# Reading an antibody's interface with a lysozyme inhibitor domain

The starting design is an antibody Fv modelled against the strands and loops of a C-type lysozyme inhibitor domain-containing protein from *Cupriavidus*. Every structure and effect on binding here is a computational prediction, not a measurement.

Target: MPRHLILSRTRIVALLAFVCASATAQAARAPGIDGVRFPEVRTMRYQCDGGKTLTVRYFNSQDNQAAVFRIDGKPVLAVSTVAASGARYVGGRYEWWTKGESGTLRDLMQAENAAPVLADCKAGS

Starting design: VH: EVQLVESGAEVKKPGSSVKVSCKASGDTLSKHAISWVRQAPGQGLEWMGGILPFVGNQNYAQKFQGRVTITADESTSTAYMELSSLRSEDTAVYYCARIPGGDDSSSDSEDDQQVWGQGTTVTVSS VL: QSALTQPASVSGSLGQSVTISCTGSSSYIGGDDEVSWYQQHPGKAPNLMIYDTTRPSGVSNRFSGSKSGNTASLTISGLQAEDEADYYCSSLGRNTPIVFGGGTKLTVL

Modelled complex:
């Protein structure tokens, strides 16, 4: 009984390892929206002027890029759009524009010369 | 000093593809956008697209959308540009470059961030 | 195809000044759009001479850039023989893809 139970537990562990490997493969399956999948996800934490912070999650594929961040606790989905340099993401009324390790959050409902919502954001730890 | 070193010249047949590499020194690839610019013989400069590997973003000029793929391998500090379905008018010098217009860093050395590869000549002939 | 229009050629005598224009729609040359100028000698990669209206470190103070309305201008004073080259403007706007002008050949007489 104990040796048979040990063999059953060993085979169950091997099956669980195989199932875990399979679940790991499915858990590694990219998040997506109806056939648009993002196999790469990056999380960056920014320190901005005035002691403010922003956490941005970047969702990437070869053809599509998006960013998710929170404003007043509410998630904003911003999709990549044309930019000459850096990366520019637009969603709702917001624009997140990152260049190298820095970025700026703007409210597109404001005048072009209005102050950014978050200025001089720098990627940190 | 920052350097971008491109792969060697290539001769290609119409309908094939070419993949040009661009090796970057230091942490340039992980921190800065890399653009690809081409110049056909006797013609002007033409921006093809660029990549910002830090966030995993790329953009392409509309003219090249669907034919160009720009990638980066951060582990080897190498950017790549692949152009498919080659035609004779794709004969050009292909530059990789770090050019200004995106870095908001407050540095009087922003001009020091311009770097061009030596250019890769791609000739498409039948 | 060039959304930025430059004269095909300009010329000037040694020691004189020359101005190269770059004109685009407000989508390419406007208040927020950064315009850069590149010098290119034959067989060489382009070299940045002006970033927006600022001269990069190491570039001669004979080179200056300005922008008014939908026109950016590169002015080269005290022309020297080595200034003979092709010059390209480019737009680095926030809402447009990067574009280059068609280029201007400068001849020093």
């Amino acid at each position: 009984m104990p040796r048979h139970l040990i063999l059953s537990r060993t085979r169950i562990v091997a099956l669980l390892a195989f199932v875990c490997a399979s679940a790991t493969a499915q858990a590694a399956r990219a998040p997506g929206i109806d056939g648009v999948r993002f196999p790469e996800v990056r999380t960056m934490r920014y320190q901005c002027d005035g002691g403010k912070t922003l956490t941005v999650r970047y969702f990437n594929s070869q053809d599509n890029q998006a960013a998710v961040f929170r404003i007043d606790g509410k998630p904003v989905l911003a999709v990549s759009t044309v930019a000459a340099s850096g990366a520019r993401y637009v969603g709702g009324r917001y624009e997140w524009w990152t260049k190298g390790e820095s970025g700026t959050l703007r409210d597109l409902m404001q005048a072009e010369n209005a102050a950014p919502v978050l200025a001089d954001c720098k990627a940190g730890s | 000093e920052v350097q971008l070193v491109e792969s060697g010249a290539e001769v290609k047949k119409p309908g094939s593809s070419v993949k040009v590499s661009c090796k970057a020194s230091g942490d340039t690839l992980s921190k800065h956008a890399i653009s690809w610019v081409r110049q056909a013989p006797g013609q002007g400069l033409e921006w093809m697209g660029g990549i910002l590997p830090f966030v995993g973003n790329q953009n392409y000029a509309q003219k090249f959308q669907g034919r160009v793929t720009i990638t980066a391998d951060e582990s080897t500090s190498t950017a790549y540009m692949e152009l498919s379905s080659l035609r004779s008018e794709d004969t050009a010098v292909y530059y990789c470059a770090r050019i200004p217009g995106g870095d908001d860093s407050s540095s009087d050395s922003e001009d020091d961030q311009q770097v061009w590869g030596q250019g890769t000549t791609v000739t498409v002939s039948s | 195809q060039s959304a930025l229009t430059q004269p095909a050629s300009v010329s000037g005598s040694l020691g004189q000044s020359v101005t190269i224009s770059c004109t685009g729609s407000s989508s390419y040359i406007g208040g927020d759009d950064e315009v850069s100028w590149y010098q290119q000698h034959p067989g060489k990669a382009p070299n940045l001479m002006i970033y927006d209206t600022t001269r990069p470190s190491g570039v001669s103070n004979r080179f200056s850039g300005s922008k008014s309305g939908n026109t950016a201008s590169l002015t080269i004073s005290g022309l020297q023989a080595e200034d003979e080259a092709d010059y390209y403007c480019s737009s680095l706007g926030r809402n447009t893809p990067i574009v280059f002008g068609g280029g201007t050949k400068l001849t020093v007489l």

HC and LC mark the antibody's heavy and light chains, and numbering is sequential along each chain. In CDR-H2, HC P53, F54 and V55 form backbone hydrogen bonds with target R42 or N60, while HC N57 bonds to target S80 and Y89. CDR-L3 rests against target V82 and A84, and its LC R94 forms a salt bridge with target E95. Each variant is compared with the parent sequence, the best design so far.

## LC R94Y

Can tyrosine replace this CDR-L3 arginine? Predicted affinity decreases sharply. The arginine pairs with target E95 and lies against W97, despite the nearby positive charge of R106. Tyrosine cannot form that salt bridge, a plausible cause, although the variant has no reliable pose to inspect.

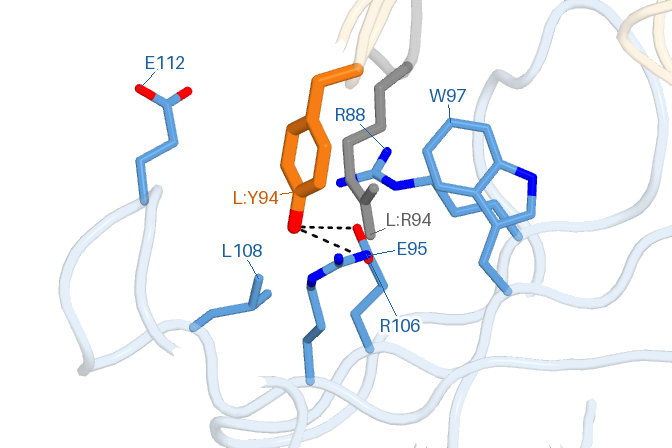
LC R94Y, with the old side chain in gray, the new one in orange and target residues, including E95, W97 and R106, in blue. In every panel, a dashed line is a polar contact in that particular model; the text follows the consensus of the predictions, so the two can differ.

## HC K31N and N59L

What about changing CDR-H1 and CDR-H2 together? The variant underperforms badly in silico. In the parent sequence, HC K31 leans on target E101, while HC N59 grazes target T81, V82 and A83. The new complex cannot be modelled with confidence, and either change could be responsible.

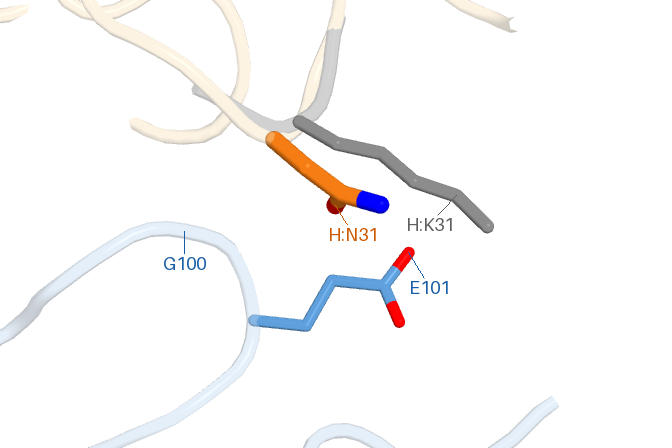
HC K31N beside target G100 and E101.

## HC V55F

How does an aromatic ring fare at this CDR-H2 position? It is predicted to be harmful. Valine sits against target Y58 and T98, with its backbone bonded to N60. Phenylalanine may be too bulky for that arrangement, though the variant's placement is too uncertain to show a clash.

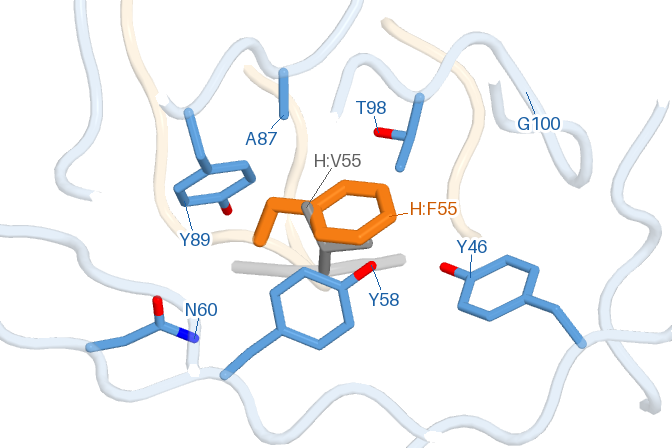
HC V55F with target Y58, N60 and T98.

## HC F54S

What happens when the neighboring phenylalanine shrinks to serine? Predicted affinity increases, and HC F54S joins the parent sequence. Serine keeps the backbone hydrogen bond to target R42 but gives up packing against M44, G100, E101 and A123. Lost contacts do not explain a gain; perhaps the loop settles more easily without the rigid ring.

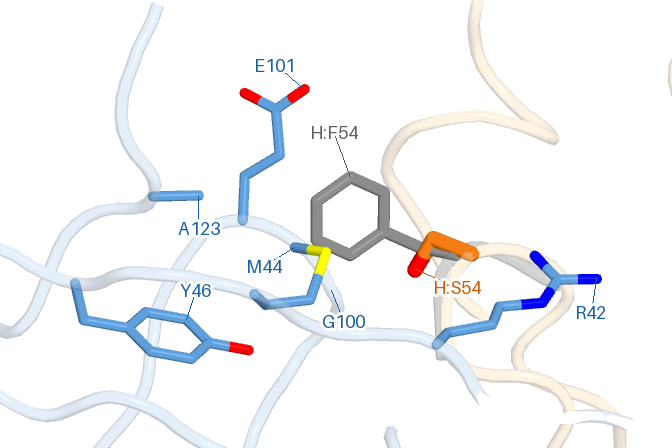
HC F54S among target R42, M44, G100 and E101.

## LC R94Y in the HC S54 background

Does tyrosine behave differently with HC S54 in place? It again scores below the parent sequence. Here the arginine has a backbone hydrogen bond to target R88 as well as its salt bridge with E95. Tyrosine keeps neither and only brushes target L108, suggesting that the charge pair helps anchor CDR-L3.

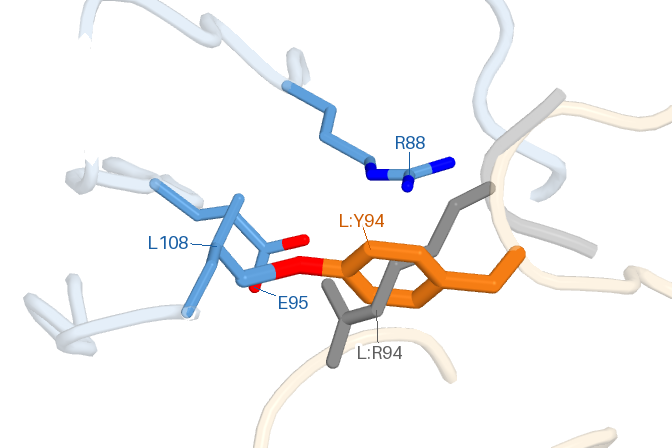
LC R94Y with target R88, E95 and L108.

## HC V55I and LC G93Y

Do larger side chains in CDR-H2 and CDR-L3 help? Together they are predicted to destabilize the complex. HC I55 retains valine's contacts with target Y58 and N60 and adds packing against Y89. LC position 93 trades a faint contact with target R88 for one with E112. These contacts offer no clear explanation, and the two changes cannot be judged separately.

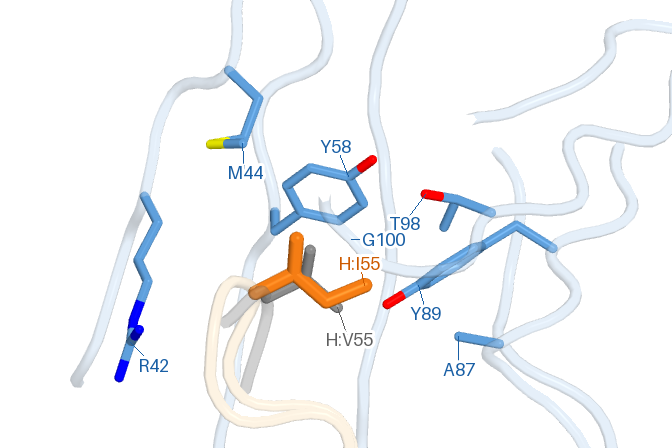
HC V55I near target Y58, Y89 and T98.

## LC D32Y and T54N

How does a pair of changes in CDR-L1 and CDR-L2 fare? The variant outperforms the parent sequence in silico, and both are carried forward. LC D32 places a negative charge near target E112. Tyrosine instead packs against target L108 and E112 and hydrogen-bonds to the backbone of D107, Q110 and A111.

LC position 54 makes no lasting target contact before or after. Reduced repulsion and new contacts at LC position 32 are therefore a plausible explanation, but neither change is tested alone.

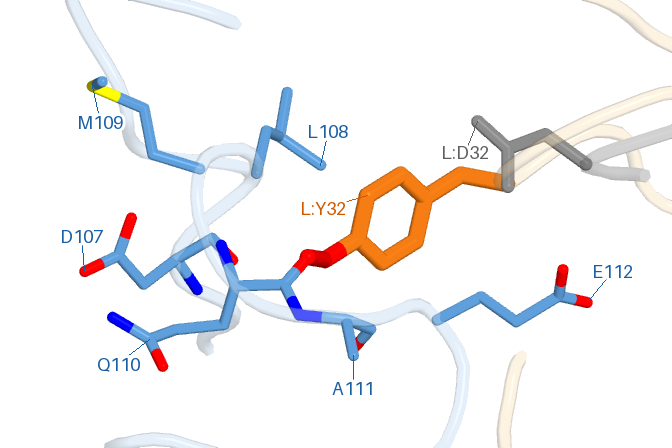
LC D32Y alongside target residues D107 through E112.

## HC V55E

Can this CDR-H2 valine give way to a charged residue? Predicted affinity decreases steeply. Valine offers target Y58 a compact, nonpolar surface while its backbone bonds to N60. A carboxylate may be costly to strip of water here, but no dependable pose emerges to confirm it.

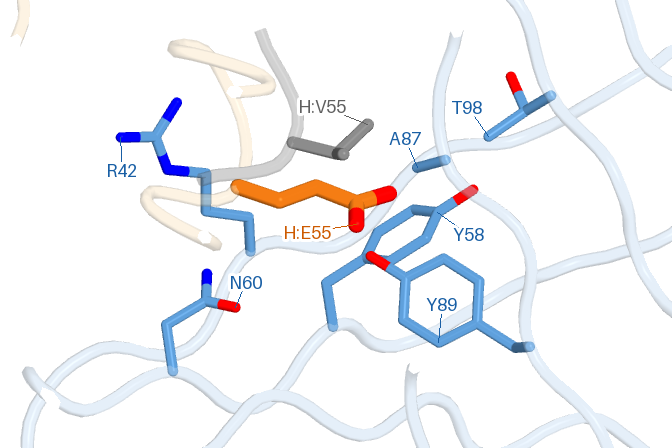
HC V55E laid onto the parent sequence's pose, near target Y58, N60 and Y89.

## HC S54N and S107F

What if serines in CDR-H2 and CDR-H3 are both replaced? The variant scores far below the parent sequence. HC N54 keeps the bond to target R42 and adds packing and a hydrogen bond at G100. Neither residue at HC position 107 steadily touches the target.

Elsewhere, LC N95 gains a bond to target R88, but HC D111 loses its bond to target S102, LC Y32 its bond to target Q110, and LC L92 its packing against target V82. The cost may lie in this wider rearrangement, which either change could cause.

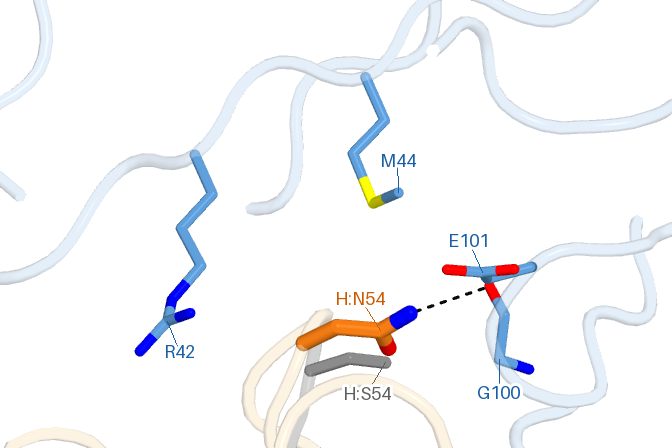
HC S54N with target R42, G100 and E101.

## HC Q58Y

Does tyrosine suit this site farther along CDR-H2? It underperforms in silico. Glutamine hydrogen-bonds to the backbone of target Q62; tyrosine does too, while also packing against Q62 and bonding to the backbone of S61. HC K31 gains a backbone bond with target E101. However, HC D111 loses target S102, and LC L92 loses target V82 and A83, so losses elsewhere may outweigh the gains.

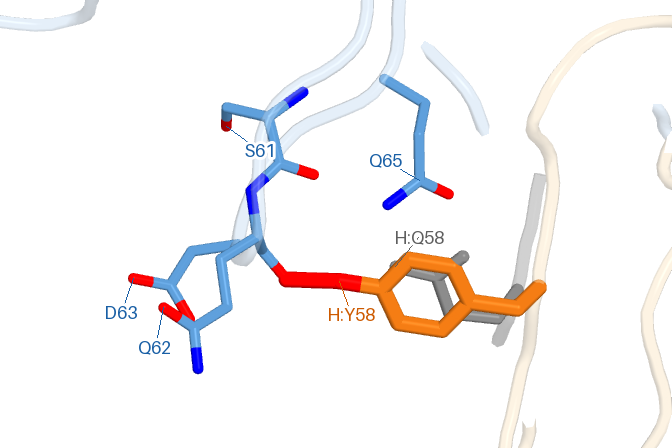
HC Q58Y beside target S61 and Q62.

## LC L92E

What does glutamate do in place of this CDR-L3 leucine? It is predicted to stabilize the complex and enters the parent sequence. Leucine rests against target V82, A83 and W97. Glutamate keeps the W97 contact, packs against A84, and hydrogen-bonds to the backbone of A84 and S85 and to the S85 side chain.

Backbone NH groups and a hydroxyl are good partners for a carboxylate, which may explain the gain. HC W47 also picks up packing against target A83 and A84. The benefit comes despite HC I99 and LC Y32 losing bonds to target S85 and Q110, respectively, and HC D103 approaching the like-charged target E95.

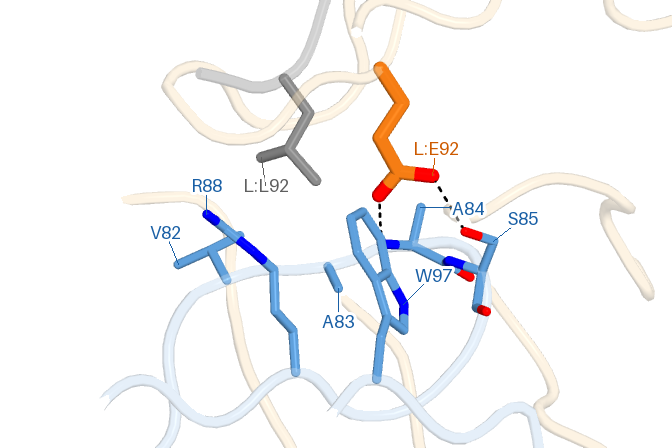
LC L92E with target A84, S85 and W97.

## HC S54M

Is there room for methionine at this CDR-H2 site? The change is predicted to be harmless but no advantage, so serine stays. Methionine preserves the backbone bond to target R42 and adds packing against G100 and E101, while HC D111 loses its bond to target S102. Since a long, flexible side chain is tolerated, size alone probably does not explain phenylalanine's poorer showing.

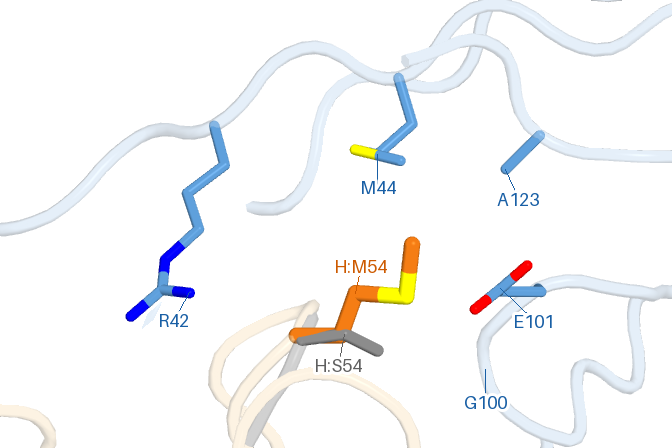
HC S54M near target R42, G100 and E101.

## LC Y32H

Can histidine stand in for the CDR-L1 tyrosine? Predicted affinity is essentially unchanged, and the parent sequence keeps tyrosine. Histidine still lies against target E112 but lacks the backbone hydrogen bond tyrosine now makes there. HC N59 loses packing against target V82, and HC D103 loses both its packing against target R106 and its unfavorable proximity to E95. An uncharged ring beside target E112 may be enough.

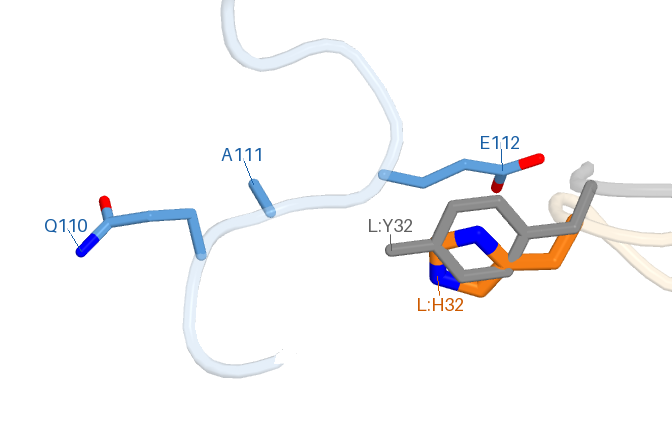
LC Y32H beside target Q110, A111 and E112.

## HC V55Q and N57I

What if these CDR-H2 sites trade polar and nonpolar character? The pair is predicted to be very harmful. Glutamine puts a polar amide where valine meets target Y58, and isoleucine cannot reproduce asparagine's hydrogen bonds to target S80 and Y89. Either could matter, and the variant yields no trustworthy structure to examine.

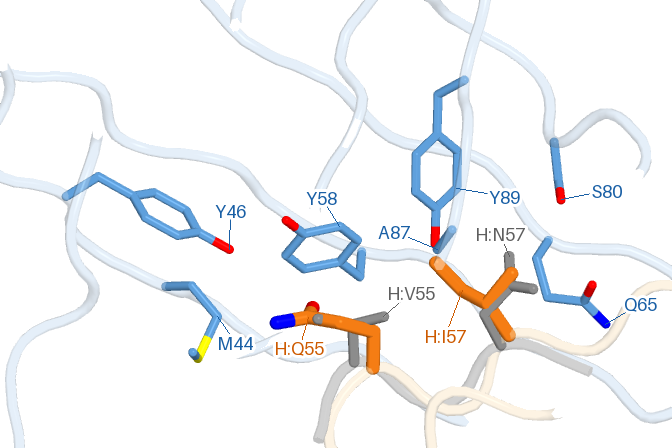
HC V55Q and N57I laid onto the parent sequence's pose, with target Y58, S80 and Y89.

## The design with HC F54S and LC D32Y, T54N and L92E

The best design in the series carries these four changes. It scores far above the starting design in silico, and its interface is modelled with confidence.

Final design: VH: EVQLVESGAEVKKPGSSVKVSCKASGDTLSKHAISWVRQAPGQGLEWMGGILPSVGNQNYAQKFQGRVTITADESTSTAYMELSSLRSEDTAVYYCARIPGGDDSSSDSEDDQQVWGQGTTVTVSS VL: QSALTQPASVSGSLGQSVTISCTGSSSYIGGYDEVSWYQQHPGKAPNLMIYDTNRPSGVSNRFSGSKSGNTASLTISGLQAEDEADYYCSSEGRNTPIVFGGGTKLTVL

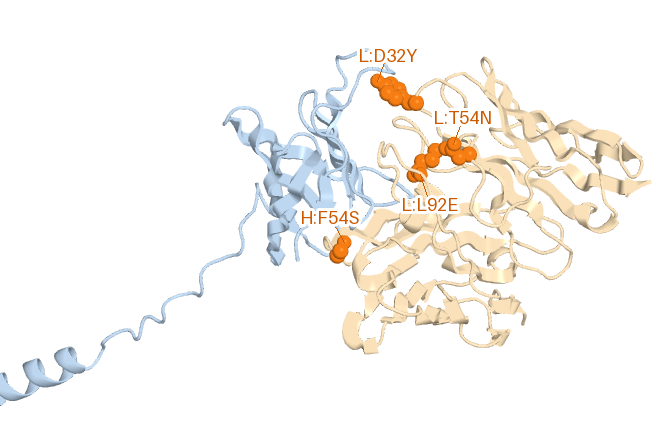
The final complex, with the target in pale blue, the antibody in pale orange and side chains that differ from the start as orange spheres.

## What this target wants from a binder

The predictions favor a CDR-H2 that bonds through its backbone to target R42 and N60. Serine or methionine suits HC position 54, compact valine suits HC position 55 against target Y58, and HC N57 and Q58 supply hydrogen bonds. In the final model, CDR-H3 adds salt bridges from HC D103 and D108 to target R106 and K122, though no variant tests them directly.

On the light chain, the predictions favor glutamate at LC position 92 to bond with target A84 and S85, in a loop also cradled by HC W47 and LC P97 and I98. They favor arginine at LC position 94 opposite target E95, and tyrosine or histidine at LC position 32 beside target E112.

The choices to avoid, by these predictions, are phenylalanine or glutamate at HC position 55, phenylalanine at HC position 54, tyrosine at HC position 58 or LC position 94, and probably an acid facing target E112. Extra local contacts do not reliably raise predicted affinity, especially when contacts elsewhere are lost.